User: The target is the DUF5655 domain-containing protein from a Thermoprotei archaeon.

Target sequence: MFAASYDEIVINSKKRVTIFDFPLKFYKKYLADKLKFVKVLSIKRKYSYYSGPRILVKVNKKDADEIRAYLLVVLSEDYDWNLLEYEENSIE

Starting minibinder: NNSIKYSLAIGLAKIIIHLLFYILDKTSSPETKAKVKALIVRLGSIVDEYKQNGGKEFDKAIEEQSEVLSEALVELEKAEEEQAQQ

In silico complex, binder last:
């Protein structure tokens, strides 16, 4: 597993779930009030020596699209953050 | 000049997506929620495509966002009517 950098927001799309990996300060600023519209399966905090505190949010894959759309819009002009996307079972 | 257009297109998208989440917060209608969620995903796709094209198709991006905004305003009116009946 690659450790995320302090400016990276990571979307890990698996077969049935999607895991969003955020820096804690990004989550607090942009995401905390948006998750009430989505069924969250789990939230886990972790600490990285490279990126500091992070939040991992797991949702059903079908519920991830609105969060991804929000991130695409709010980050498109934001040079402070890098959005990285990974797909586990990408046949295409 | 192209960086100014890019900022305007993204700025409009930010306004629209905040409106869409506002409607989600205000409506209790499952039908309105479903339509607004579809608009959020569509807006994300418009922005994603605009970025992948290097910001070259400004007029197309604005036109597609305007369509999303027009549909969002219909759903906003429905959400406001719901609240007036409560």
């Amino acid at each position: 597993m690659f450790a995320a950098s302090y400016d990276e927001i990571v979307i890990n799309s698996k077969k049935r779930v999607t895991i969003f990996d955020f820096p804690l300060k990004f989550y607090k600023k942009y995401l905390a009030d948006k998750l009430k519209f989505v069924k969250v399966l789990s939230i886990k905090r972790k600490y990285s020596y490279y990126s500091g505190p992070r939040i991992l949010v797991k949702v059903n894959k079908k519920d991830a699209d609105e969060i991804r759309a929000y991130l695409l819009v709010v980050l498109s002009e934001d040079y402070d953050w890098n959005l990285l996307e990974y797909e586990e079972n990408s046949i295409e | 000049n192209n960086s100014i257009k890019y900022s305007l297109a993204i700025g409009l998208a930010k306004i629209i997506i905040h409106l869409l989440f506002y409607i989600l917060d205000k409506t209790s209608s499952p039908e309105t929620k479903a339509k607004v969620k579809a608009l959020i995903v569509r807006l994300g796709s418009i922005v994603d495509e605009y970025k992948q094209n290097g910001g070259k198709e400004f007029d197309k991006a604005i036109e597609e966002q305007s369509e999303v905004l027009s549909e969002a305003l219909v759903e906003l009116e429905k959400a406001e009517e719901e609240q007036a009946q409560q």

Advisor: All structures and outcomes here are computed predictions, untested by experiment.

User: In the binder's first helix, D25 forms a salt bridge with target K36 and touches target F37. What does D25->E do?

Advisor: This candidate is predicted to bind much worse. E25 keeps both contacts, and binder K14 gains a salt bridge to target E77, so the contacts don't explain the drop. The starting design remains the reference.

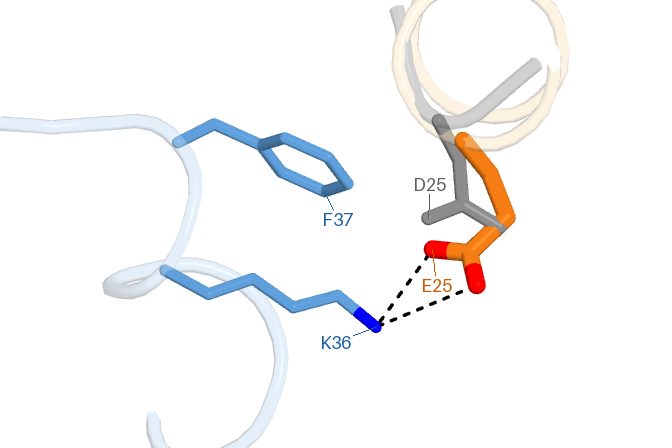
D25->E beside target K36 and F37, with the old side chain gray, the new one orange and target residues blue. Throughout, dashed lines are the polar contacts of just the one model drawn; only those that persist from model to model count as bonds in the text.

User: What about A13->E, where the alanine only grazes target V73?

Advisor: Predicted binding is far worse, with no reliable placement on the target. A charge may be costly beside that hydrophobic valine.

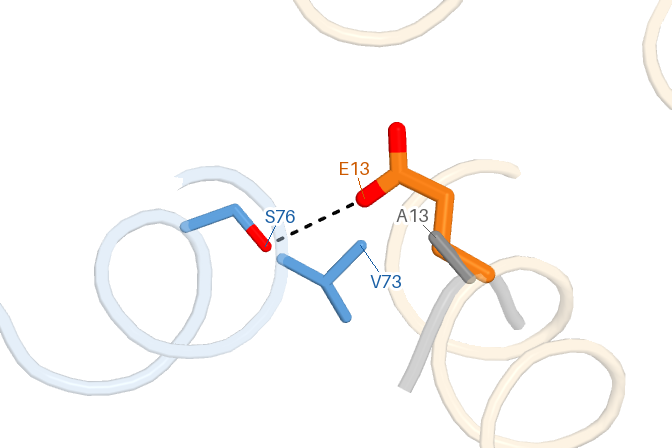
A13->E near target V73 and S76.

User: Suppose A13->F comes with K14->P and F21->M. Binder K14 touches target V74, while F21 rests against target K34, F37 and Y70.

Advisor: The trio is predicted to bind much worse, and its position is uncertain. Proline could disrupt the first helix, though the three effects can't be separated.

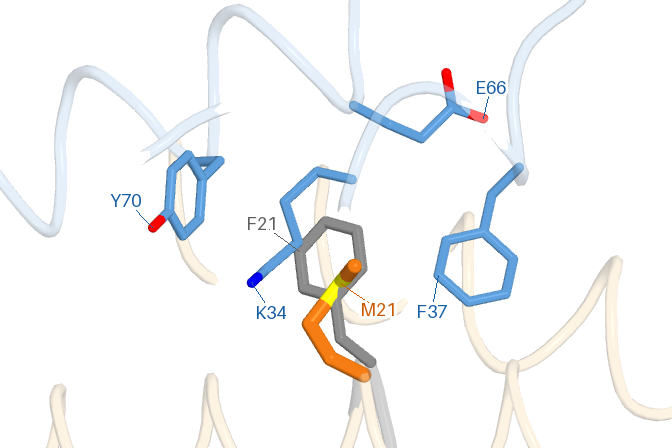
F21->M overlaid on the reference pose, with target K34, F37 and Y70.

User: And F21->Y alone, against those same three target residues?

Advisor: It is predicted to bind better and becomes the reference. Y21 keeps the ring's contacts. Binder K14 gains a hydrogen bond to the backbone of target S76, while binder K37 adds contact with target F37 and a salt bridge to target E66. Tyrosine may suit this partly polar patch by adding a hydroxyl while preserving aromatic packing.

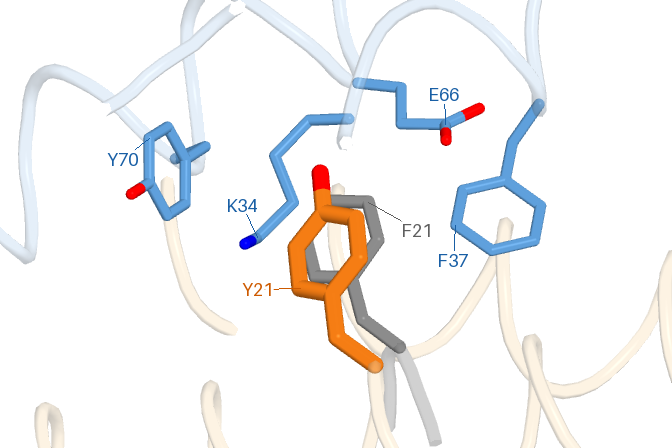
F21->Y among target K34, F37, E66 and Y70.

User: What if Y21->R joins K37->E and D48->R? In the binder's second helix, K37 engages target F37 and E66, and D48 pairs with target R68 and touches target L72.

Advisor: Much worse binding is predicted, without a dependable pose. Two salt bridges would become like-charge pairs and an aromatic ring is lost, any of which could contribute.

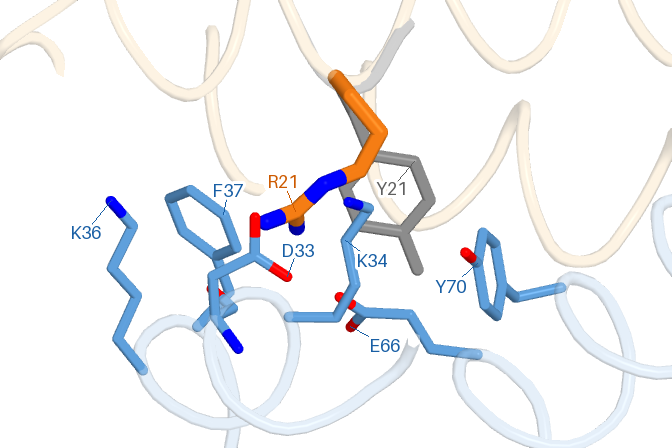
Y21->R overlaid on the reference pose, near target K34, K36, F37 and Y70.

User: How about V41->I, G44->K and D48->E? Binder V41 meets the target around D65, G44 skims target A69, L72 and V73, and D48 pairs with target R68.

Advisor: This candidate is predicted to bind far worse and can't be placed reliably. Lysine may not fit where glycine lies against the target helix, but that mutation isn't isolated.

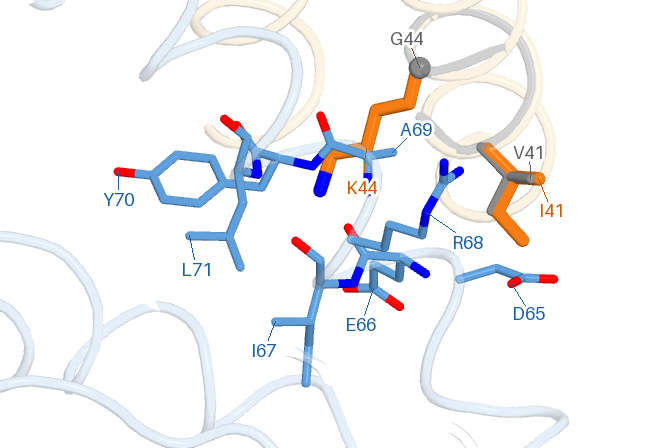
G44->K and V41->I overlaid on the reference pose, near target D65, E66 and A69.

User: With Y21 present, what does D25->E do at the contact with target K36 and F37?

Advisor: Predicted binding is essentially unchanged, so the reference keeps D25. Both contacts persist. The same mutation was costly earlier, suggesting that its effect depends on the surrounding sequence.

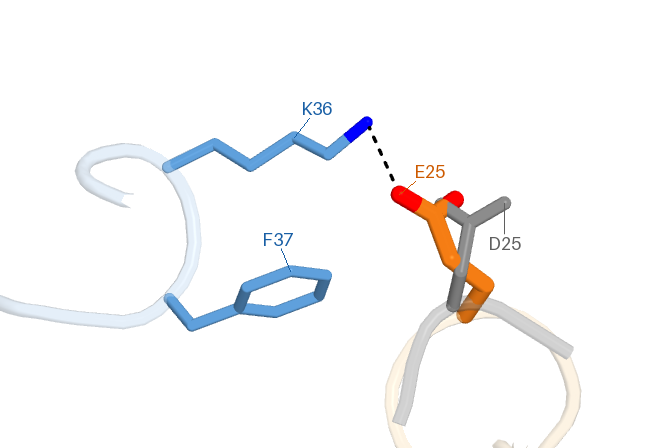
D25->E beside target K36 and F37.

User: What about combining I10->A, D25->E and D48->E? Binder I10 now touches target S76, and the aspartates pair with target K36 and R68.

Advisor: The combination is predicted to bind better, and all three mutations enter the reference. A10 touches target E77, and both glutamates keep the salt bridges, although E48 sits near the like charge of target E85. Binder K14 and K51 lose hydrogen bonds to target S76, while K14 pairs with target E77. A smaller residue and longer acids may let the helices settle differently, but no single mutation can be credited.

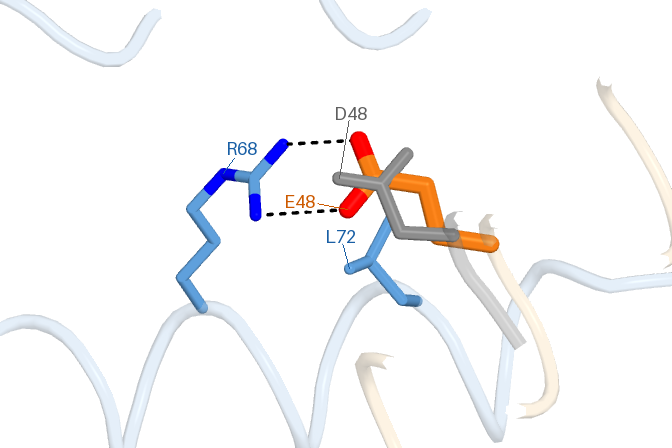
D48->E beside target R68 and L72.

User: Binder E64, in the third helix, has no lasting target contact. Does E64->Q matter?

Advisor: It is predicted to bind about equally well and isn't kept. Q64 also stays clear of the target, which probably explains why.

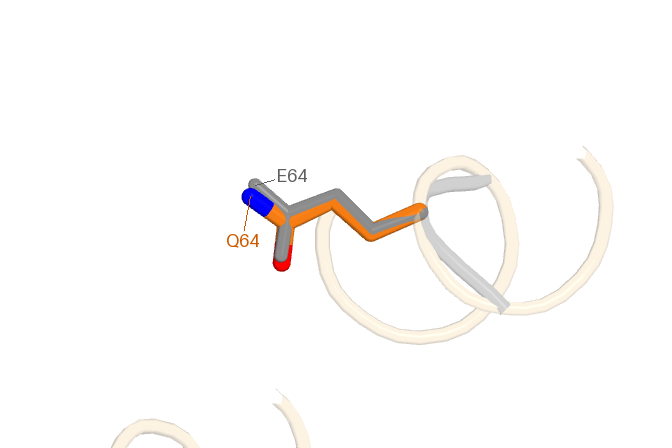
E64->Q, with no target residue close enough to draw.

User: And G44->S, where glycine lightly brushes target A69, L72 and V73?

Advisor: Binding is predicted to be much worse, and no trustworthy pose emerges. Even serine may be too large where the helices approach so closely.

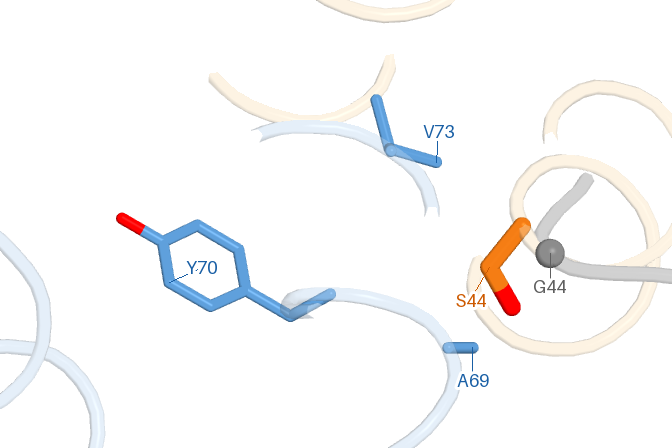
G44->S overlaid on the reference pose, near target A69, Y70 and V73.

User: What happens with A10->I, Y21->F and E63->K? Binder A10 touches target E77, Y21 meets target K34, F37 and Y70, and third-helix E63 has no consistent partner.

Advisor: Together they give far worse predicted binding. I10 touches target S76 and E77, K63 remains off the interface, and binder K51 gains contact with target S76. However, binder F21 and K37 both lose target F37, and binder E25 loses its salt bridge. Loosening around target F37 may be responsible, though which mutation causes it is unclear.

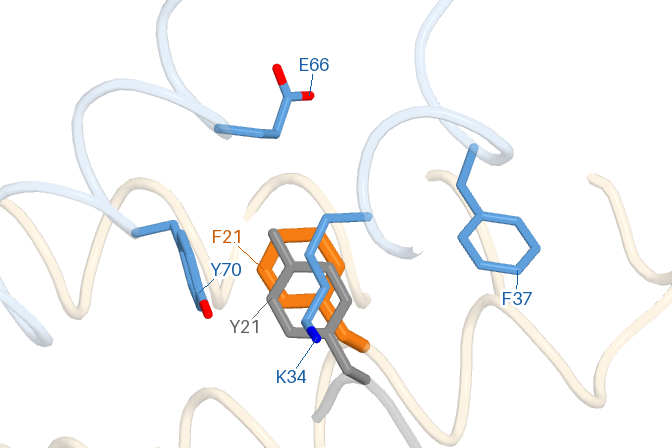
Y21->F among target K34, F37, E66 and Y70.

User: Binder L24 also leans on target F37 from the first helix. How does L24->T fare?

Advisor: It is predicted to bind much worse, with no clear bound arrangement. Threonine is shorter, more polar and less suited to helices, so it probably covers that ring poorly.

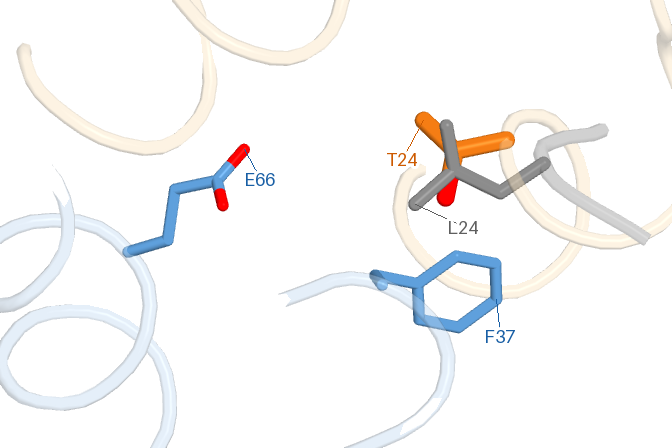
L24->T near target F37 and E66.

User: What does E25->Q do, given that the glutamate pairs with target K36 and touches target F37?

Advisor: The prediction hardly moves, and E25 stays. Q25 only brushes both residues, suggesting that this salt bridge is dispensable here.

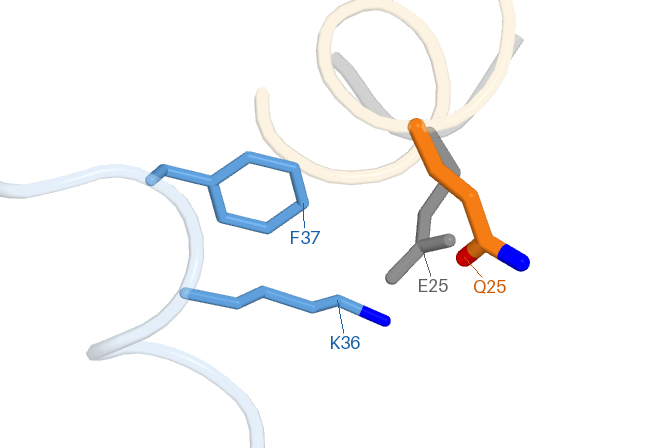
E25->Q beside target K36 and F37.

User: How about K14->G, V47->L and E48->S? Binder K14 contacts target V74 and E77, second-helix V47 touches target V73, and E48 contacts target R68 and L72.

Advisor: This candidate is predicted to bind worse. L47 still meets target V73, but G14 and S48 make only faint contact. Binder A13 and V41 gain packing, while A10 loses target E77. Salt bridges from binder positions 14, 37 and 48 disappear, which may outweigh the gains.

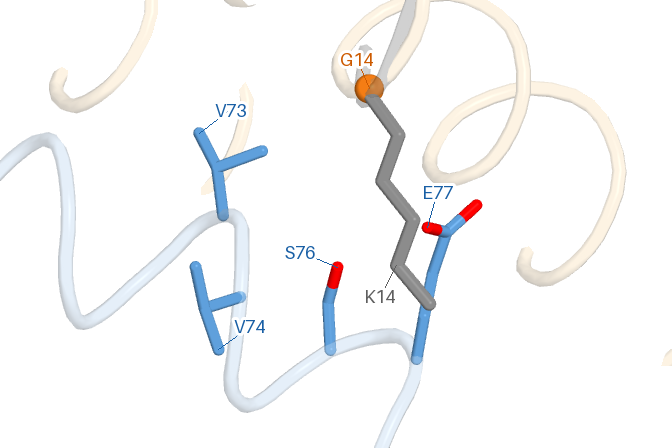
K14->G near target V73, V74, S76 and E77.

User: And A10->N, where alanine rests against target E77?

Advisor: Predicted binding is similar, so the reference stands. N10 touches target S76 instead, suggesting that this position has some latitude.

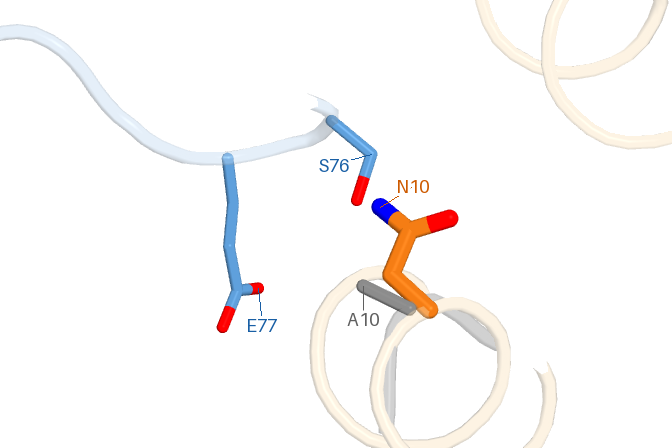
A10->N beside target S76 and E77.

User: Binder K37 lies against target F37 and E66, hydrogen-bonding to the former's backbone and forming a salt bridge with the latter. What does K37->Q do?

Advisor: It is predicted to bind far worse, leaving the pose uncertain. Glutamine lacks lysine's charge and reach, so it probably can't link both partners.

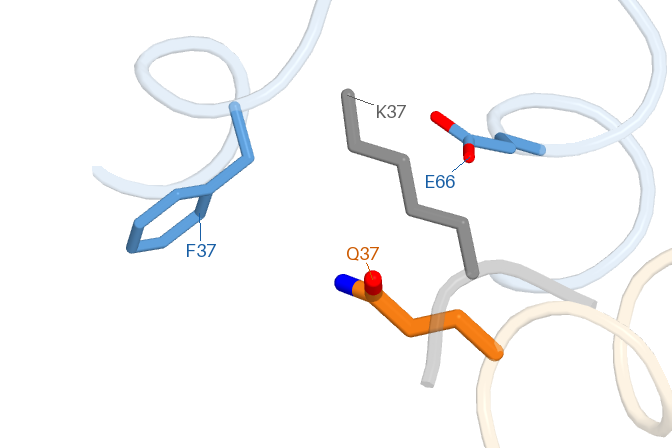
Binder K37->Q near target F37 and E66.

User: Which design comes out best overall?

Advisor: The reference carrying I10->A, F21->Y, D25->E and D48->E is predicted to bind far better than the start, with a confidently modelled interface.

Its sequence: NNSIKYSLAAGLAKIIIHLLYYILEKTSSPETKAKVKALIVRLGSIVEEYKQNGGKEFDKAIEEQSEVLSEALVELEKAEEEQAQQ

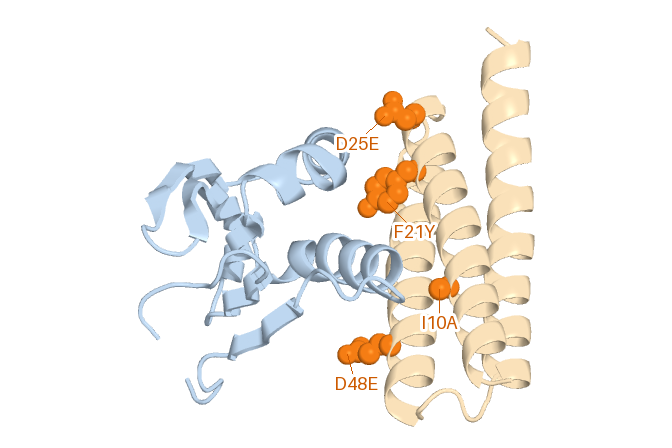
The final complex, with the target pale blue, the binder pale orange and side chains that differ from the start as orange spheres.

User: What does this target want from a binder?

Advisor: The predictions favor surrounding target F37 with tyrosine at binder position 21, leucine at 24 and a lysine at 37 that also pairs with target E66. Hydrophobic binder residues I17, L43 and V47 cover target V73, while I40 and V41 meet target E66 and D65, though none is varied alone. Glycine at binder position 44 appears to allow a close fit.

The favored design also pairs binder K14 with target E77 and E48 with target R68, whereas binder position 10 accepts alanine or asparagine, and 25 accepts glutamate or glutamine. In the binder, the predictions argue against glutamate at 13, threonine at 24, losing the positive charge at 37 and adding bulk at 44. Less certainly, they disfavor helix-breaking residues at 14.